Q: The target is a 2Fe-2S ferredoxin from Alphaproteobacteria.

Target sequence: MKIFAKDRDGKEIEIEGRDGWTIMEMLREAGLPITAECGGACACATCHVYIDPEWVEKLTPASDMEVDMLDMALAVEPNSRLSCQLTCSEELDGIKVTLAPE

Starting antibody Fv: VH: QVQLVQSGAEVKKPGSSVKVSCKASGYISIVLFINWVRQAPGQGLEWMGWILMAKGKTYYNPKFKGRVTITADKSTSTAYMELSSLRSEDTAVYYCARRDGFGPLDYWGQGTTVTVSS VL: DIVMTQSPDSLAVSLGERATINCRSSQSLLDGAGHYVLEWYQQKPGQPPKLLIYKASYRFSGVPDRFSGSGSGTDFTLTISSLQAEDVAVYYCFHSYKKPGTFGGGTKVEIK

Computed backbone of the complex, before any changes:
Amino acid sequence: MKIFAKDRDGKEIEIEGRDGWTIMEMLREAGLPITAECGGACACATCHVYIDPEWVEKLTPASDMEVDMLDMALAVEPNSRLSCQLTCSEELDGIKVTLAPE
Amino acid sequence: QVQLVQSGAEVKKPGSSVKVSCKASGYISIVLFINWVRQAPGQGLEWMGWILMAKGKTYYNPKFKGRVTITADKSTSTAYMELSSLRSEDTAVYYCARRDGFGPLDYWGQGTTVTVSS
Amino acid sequence: DIVMTQSPDSLAVSLGERATINCRSSQSLLDGAGHYVLEWYQQKPGQPPKLLIYKASYRFSGVPDRFSGSGSGTDFTLTISSLQAEDVAVYYCFHSYKKPGTFGGGTKVEIK
Repeated sequence: MKIFAKDRDGKEIEIEGRDGWTIMEMLREAGLPITAECGGACACATCHVYIDPEWVEKLTPASDMEVDMLDMALAVEPNSRLSCQLTCSEELDGIKVTLAPE
Repeated sequence: QVQLVQSGAEVKKPGSSVKVSCKASGYISIVLFINWVRQAPGQGLEWMGWILMAKGKTYYNPKFKGRVTITADKSTSTAYMELSSLRSEDTAVYYCARRDGFGPLDYWGQGTTVTVSS
Repeated sequence: DIVMTQSPDSLAVSLGERATINCRSSQSLLDGAGHYVLEWYQQKPGQPPKLLIYKASYRFSGVPDRFSGSGSGTDFTLTISSLQAEDVAVYYCFHSYKKPGTFGGGTKVEIK
């Protein structure tokens, strides 16, 4: 499956996603500045992404824990998600994400 | 070693308030939640609420109808739970437990017995 | 609120035999990372609860291999493959998927 990512400078990159891997892991392997795991949880601003509006309704809803963790991030918007909480699958082929500010 | 140490047992009269402390030591993350859980004698576990230590954000189980207040002192890594308008059915052991980010309640305090009696 | 229903309420098992505890949630506990936000806790008399299993199936550090968790969707199981004397306790399932977090009613395990 394919992931279309826009970094904080506005550069677009196409990433080949692996089924069962998180979007965060794929962004990190592609060299984007995404924080690694911290203490068994991923909950930092660099994991924060914006989901393109056409994709928002196709995602598993954020858990209350994800929402509470997002409150620690900057520039939270209605389409904000933590990329460690999004798993690659065929249903997400072509998903568009943008790295949020740190 | 991660450790949660709670304040000592309390005996209270109905209508008063109790404030229990929970001091966290060892590894302290920036995404640390301190949860409060109580257990009445012979009963199961009841989740009361939490505080996110870094930000002071709280959530309270609506079952307590605003009688619970959870606060934190970041300089001492200590959380506090205050239960007001005490009733005899508030007699219980009160536990604090930590959650690190998306993790489980991995470390628990020793418990604080609160007895509400005339 | 998500209701957590444990069965049985109590269970008597011979030493060395398998103990099976069930927990059912009133809705799915699957998060966006593909994990079930479900934990199992053990509580011995006079002690605080101790974490055994998280994410439905991951054994916490220091927990003996005889403890295992399984399940998906809304149906979860804690298995003690060979019951030991020190496993006499009450076992609770718990979720924090939605607020408020809720515990199951508990399952008391005894030696037959």

A: The structures here are computed models, so every effect on binding is a prediction, not a measurement.

Q: The first trial makes H:K55I and L:K99S, with H: and L: marking the binder's heavy and light chains, each numbered sequentially. What happens to binding?

A: It is predicted to go down. In the starting design, H:Lys55 rests against target Met72, while L:Lys99 hydrogen-bonds through its backbone to target Asp64 and forms a salt bridge with Asp68. Serine cannot supply that charge, a plausible cost, but the variant has no reliable model to check.

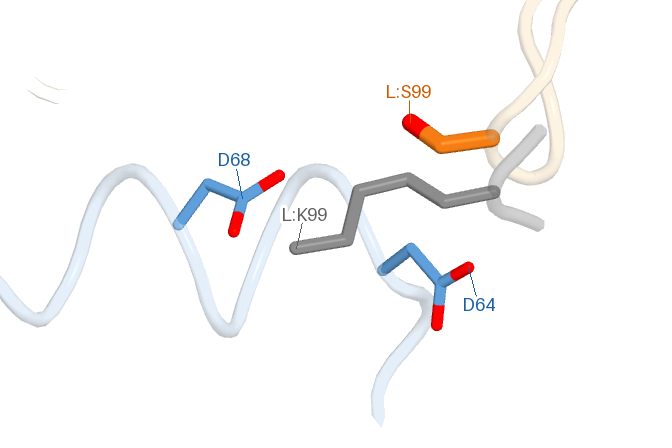
L:K99S near target Asp64 and Asp68, with the old side chain gray, the new one orange and target residues blue. These views use one predicted model apiece and draw its polar contacts as dashes; the text counts only contacts that most of the models share.

Q: Do H:R99K, H:F102E and L:D31Y give the target a stronger partner than the running best?

A: No, a far weaker one is predicted. H:Arg99 and L:Asp31 only graze the target, but H:Phe102 nestles among its Ala41, Met65, Glu66, Met69, Leu82 and Gln85. Glutamate would bring a negative charge to a largely nonpolar patch, beside Glu66. That is a suspected cause only, since the variant cannot be placed with confidence.

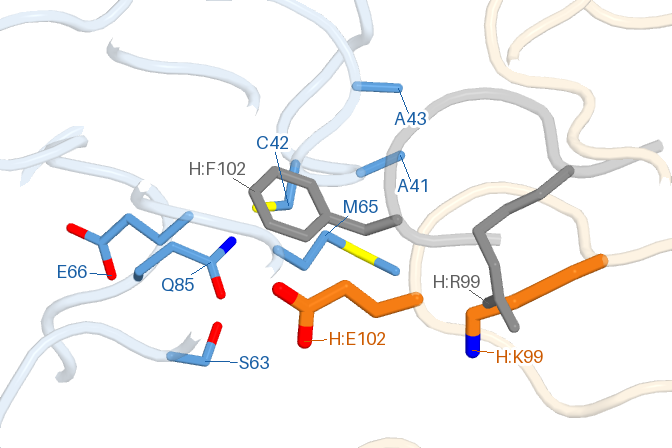
H:F102E and H:R99K, with target residues including Met65, Glu66 and Gln85.

Q: Is the variant with H:G101A, L:G32F and L:Y97T predicted to bind more strongly?

A: No, it appears to bind far more weakly, and its position is uncertain. Beforehand, H:Gly101 brushes target Ala41 and Met69, while L:Gly32 and L:Tyr97 make backbone hydrogen bonds with target Thr87 and Asp64 respectively. Replacing the glycines may crowd or reshape their loops, and threonine removes a ring lying against target Ser63.

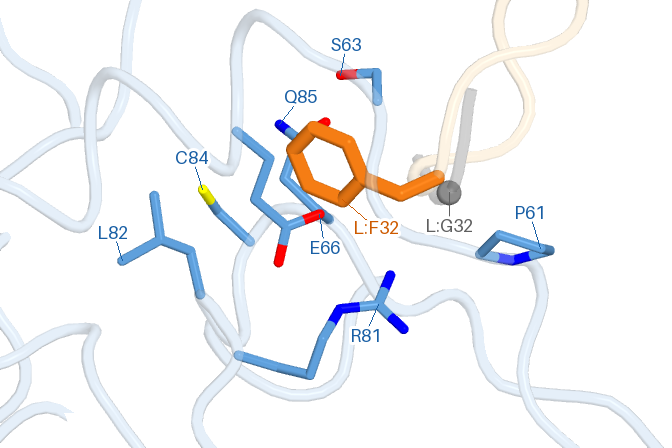
L:G32F laid onto the earlier design's pose, near target Pro61, Arg81 and Gln85.

Q: I need a binder at least as good as the running best. Does H:V31Y with L:G34N clear that bar?

A: Yes, it is predicted to surpass it, and both substitutions carry forward. H:Val31 contacts only target Met69, whereas tyrosine spreads across Ala43, Cys44, Ala45, Met69 and Met72 and hydrogen-bonds to the Ala45 backbone. L:Asn34 settles against target Thr87 and H:Arg99 against Met65, though H:Lys57 loses its salt bridge to Asp68. The ring's reach and polar tip probably help, but neither substitution is tested alone.

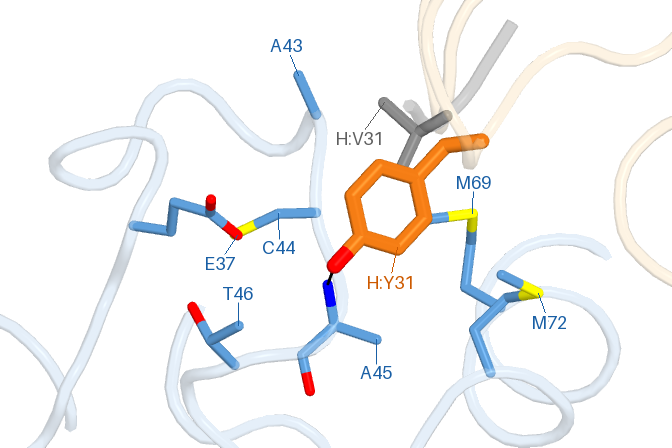
H:V31Y, with target residues including Ala43, Cys44, Ala45, Met69 and Met72.

Q: Is H:F102Y with L:D31E predicted to improve on the running best?

A: No, it is a large step backward. H:Tyr102 keeps phenylalanine's backbone hydrogen bond with target Cys42 but loses contact with Glu66 and Leu82. Where L:Asp31 hardly reaches the target, glutamate hydrogen-bonds to Ser63 but comes close to Glu66, which may repel it. The bond from H:Tyr31 to target Ala45 also disappears, as does the one between the backbones of L:Gly32 and target Thr87.

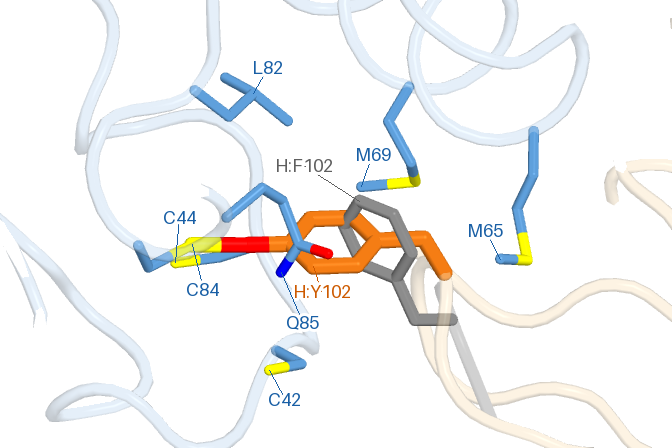
H:F102Y, with target residues including Cys42, Met65, Met69 and Leu82.

Q: Tag the variant pairing H:F33N with H:F102Y as better, worse or tie.

A: A predicted tie, so the running best stays. H:Phe33 lies against target Asp68 and Met69, while asparagine finds no lasting contact. This time H:Tyr102 hydrogen-bonds to Asp68, and H:Lys57 regains its salt bridge there, perhaps compensating. Tyrosine can evidently be tolerated, which suggests that the previous loss involves L:D31E or that particular pairing.

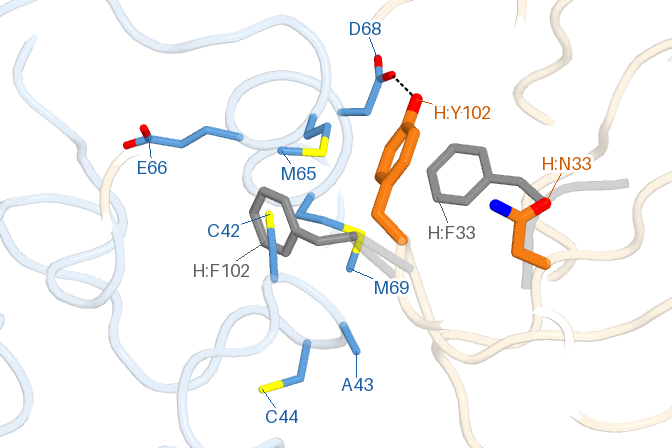
H:F102Y and H:F33N, with target residues including Met65, Asp68 and Met69.

Q: What happens to binding with L:N34F and L:K98R?

A: It is expected to stay put, and neither is kept. L:Phe34 leans on target Thr87 as asparagine does. L:Lys98 lies against target Asp64, whereas arginine only skims Ala62, Ser63 and Asp64. Neither larger side chain seems to find anything more to hold.

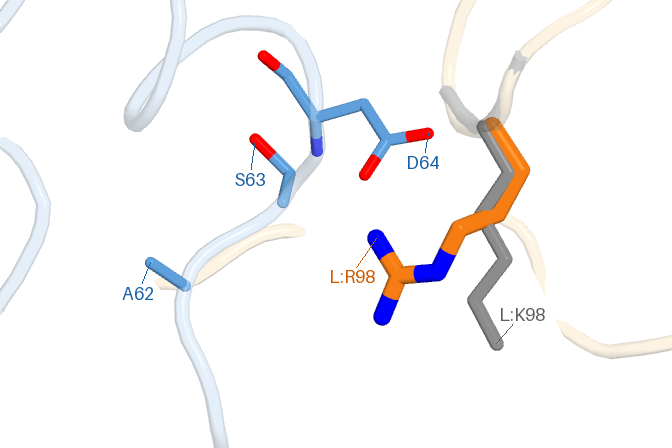
L:K98R beside target Ala62, Ser63 and Asp64.

Q: Do L:V37I and L:Y97W give the target a stronger partner?

A: Yes, a stronger one is predicted, and it becomes the running best. L:Val37 scarcely reaches target Met65, while isoleucine, one carbon larger, packs against it. L:Trp97 preserves tyrosine's contact with target Ser63 and its backbone bond with Asp64, and L:Gly32 gains a backbone hydrogen bond to target Gln85. Snugger nonpolar packing at Met65 could explain the gain, though either substitution may contribute.

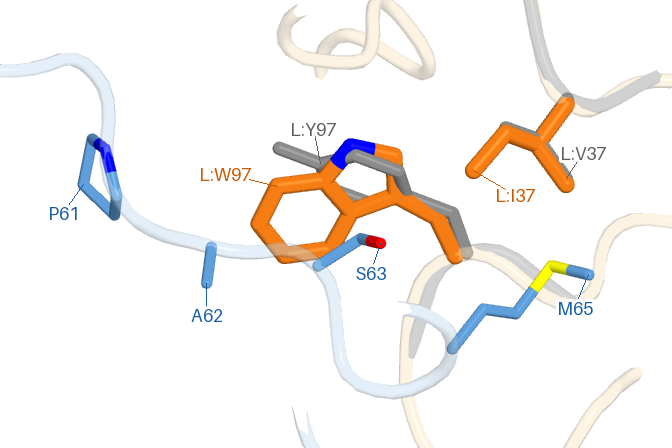
L:Y97W and L:V37I, with target Pro61, Ala62, Ser63 and Met65.

Q: Is the variant with H:I30T, H:L52I and H:F102M predicted to bind more strongly?

A: Yes, it appears to, and all three carry forward. H:Thr30 largely gives up isoleucine's contact with target Met72, while H:Ile52 keeps leucine's. H:Met102 retains the Cys42 backbone bond and all of phenylalanine's neighbors except Leu82. Elsewhere, H:Phe33 reaches target Met72 and L:Asp31 hydrogen-bonds to Gln85, though H:Lys55 loses a bond to the Asp71 backbone. Flexible methionine may let the loops settle better, but the contacts single out no cause.

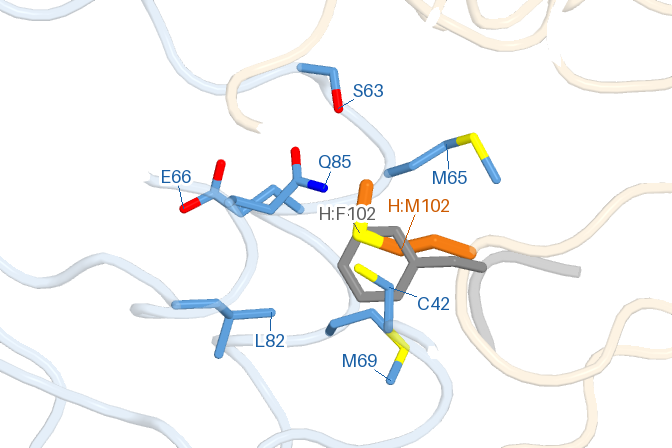
H:F102M, with target residues including Cys42, Met65, Met69 and Gln85.

Q: Does L:G32A with L:I37G at least match the running best?

A: No, it is predicted to fall short. L:Gly32 hydrogen-bonds through its backbone to target Gln85 and Thr87; alanine instead touches Thr60, and neighboring L:Ala33 takes up bonds to those two residues. L:Gly37 has no side chain to offer target Met65, which L:Ser96 also leaves, and L:Asp31 lets go of Gln85. Both a shifted loop and lost packing may matter.

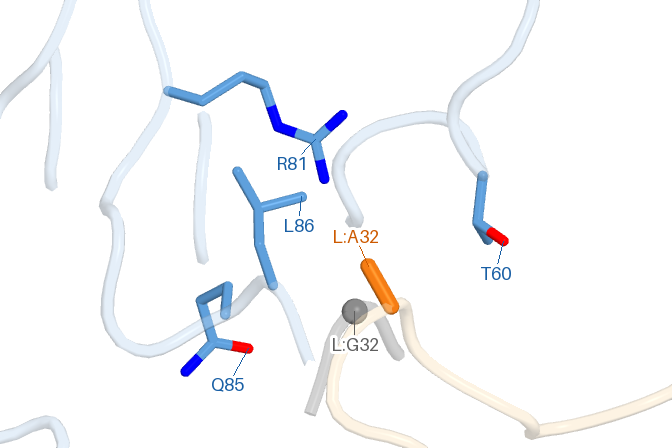
L:G32A, with target Thr60, Arg81, Gln85 and Leu86.

Q: Would H:Y31R with H:R99T be an improvement?

A: No, the prediction is a large step backward. H:Arg31 gains a salt bridge with target Glu37 and still touches Cys44 and Met72, but gives up tyrosine's contacts with Ala43, Ala45 and Met69. H:Thr99 loses arginine's contact with target Met65, and H:Met102 loses its backbone bond with Cys42. The new charge pair apparently cannot repay those losses.

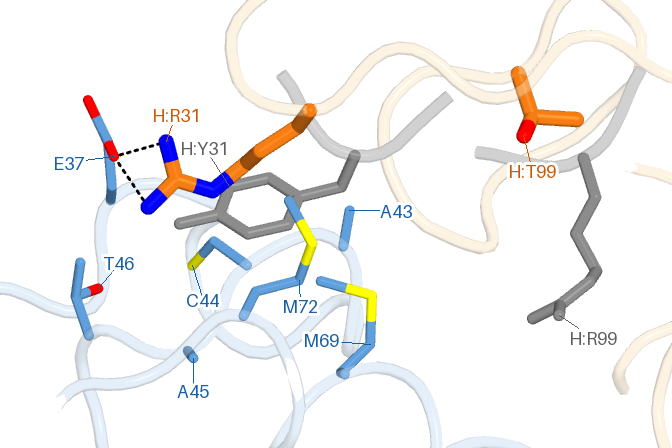
H:Y31R and H:R99T, with target residues including Glu37, Cys44 and Met72.

Q: Better, worse or tie for H:Y31D, L:G32Y and L:K98F together?

A: Worse by a wide predicted margin, with no trustworthy bound arrangement. Judging from the old contacts, short, charged aspartate is unlikely to cover the patch under H:Tyr31, and a ring at L:Gly32 may disrupt its bonds to target Gln85 and Thr87. L:Lys98 only grazes target Asp64 in the running best, so it has less to lose.

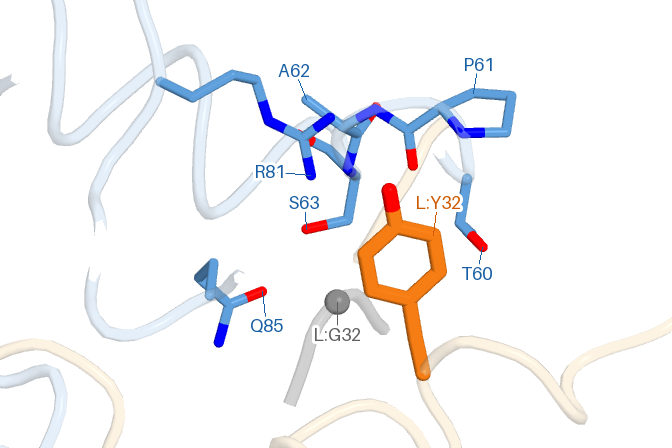
L:G32Y laid onto the earlier design's pose, near target Thr60, Arg81 and Gln85.

Q: What happens to binding with H:K55F, H:G101F and H:G103M?

A: It is predicted to drop sharply. In the running best, H:Lys55 contacts target Met72, H:Gly101 skims Cys42, Ala43, Met65 and Met69, and H:Gly103 skims Met65. Bulky side chains on both sides of H:Met102 could keep that loop from seating, although the variant's model is too uncertain to show it.

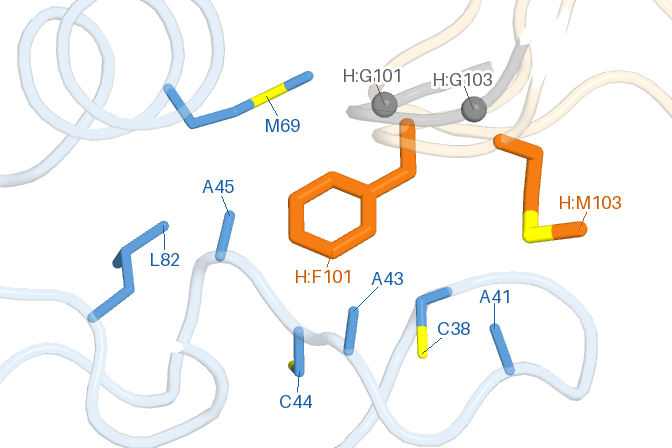
H:G101F and H:G103M, with target residues including Ala43, Met69 and Leu82.

Q: Do H:G101S and L:D31T make a stronger partner for the target?

A: No, an equivalent one is predicted, so the running best stands. H:Ser101 turns glycine's light touch into packing on target Ala43 and Met69 and hydrogen-bonds to the Ala43 backbone. However, L:Thr31 lacks aspartate's bond to target Gln85, and the backbone bonds from H:Met102 to Cys42 and L:Gly32 to Gln85 vanish. Gains and losses seem to cancel.

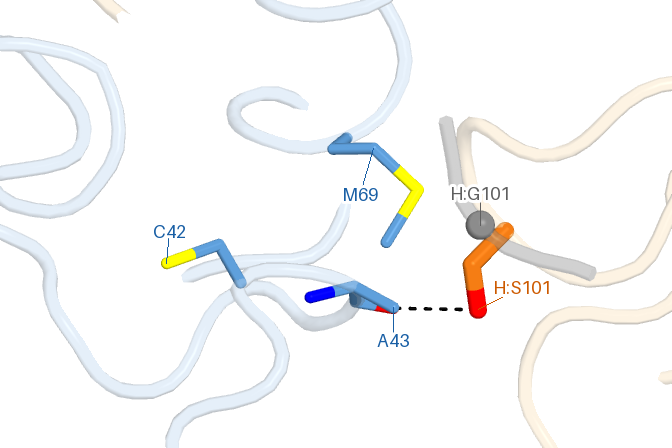
H:G101S beside target Cys42, Ala43 and Met69.

Q: Is the variant with H:G101D, L:G32L and L:S96T predicted to bind more strongly?

A: No, it appears to bind far more weakly, and its new contacts cannot be read reliably. H:Asp101 would put a charge near target Met65 and Met69, L:Leu32 may disturb glycine's bonds to Gln85 and Thr87, and L:Thr96 adds a branch where serine meets Met65. Any of these could contribute.

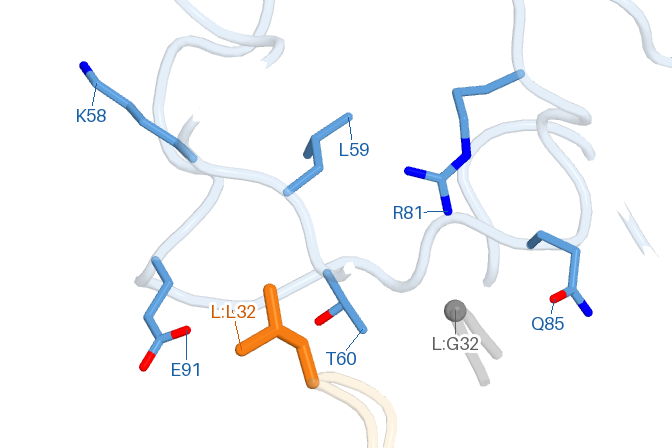
L:G32L laid onto the earlier design's pose, near target Thr60, Arg81 and Gln85.

Q: Which design is best overall?

A: The one from the ninth trial, carrying H:I30T, H:V31Y, H:L52I, H:F102M, L:G34N, L:V37I and L:Y97W. It is predicted to bind far better than the start, with moderate confidence in its modeled interface.

Its sequence: VH: QVQLVQSGAEVKKPGSSVKVSCKASGYISTYLFINWVRQAPGQGLEWMGWIIMAKGKTYYNPKFKGRVTITADKSTSTAYMELSSLRSEDTAVYYCARRDGMGPLDYWGQGTTVTVSS VL: DIVMTQSPDSLAVSLGERATINCRSSQSLLDGANHYILEWYQQKPGQPPKLLIYKASYRFSGVPDRFSGSGSGTDFTLTISSLQAEDVAVYYCFHSWKKPGTFGGGTKVEIK

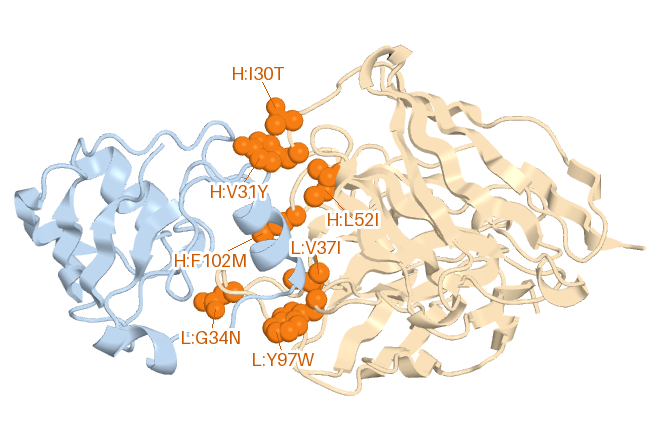
The whole final complex, with the target pale blue, the binder pale orange and side chains that differ from the start as orange spheres.

Q: What does this target want from a binder?

A: The predictions favor nonpolar cover for target Met65, Met69 and Met72 and the loop from Cys42 to Ala45. Aromatic H:Tyr31 and flexible, hydrophobic H:Met102 supply much of it, supported by H:Phe33, H:Ile52, L:Ile37 and the long side chain of H:Arg99. Around that patch, they favor positive charges facing the target's acids, H:Lys57 at Asp71 and L:Lys99 at Asp68. Hydrogen bonds complete the interface, from the L:Trp97 backbone to target Asp64, L:Asp31 to Gln85, and the L:Gly32 backbone to Gln85 and Thr87.

Because the substitutions come in groups, the cautions are inferences. The predictions favor keeping L:Gly32, since every variant replacing it fares worse, and keeping the residues beside H:Met102 small, with serine tolerated in place of H:Gly101. They argue against charged replacements for H:Tyr31, H:Gly101 or H:Met102, against bringing an acid close to target Glu66, and against stripping the packing from target Met65.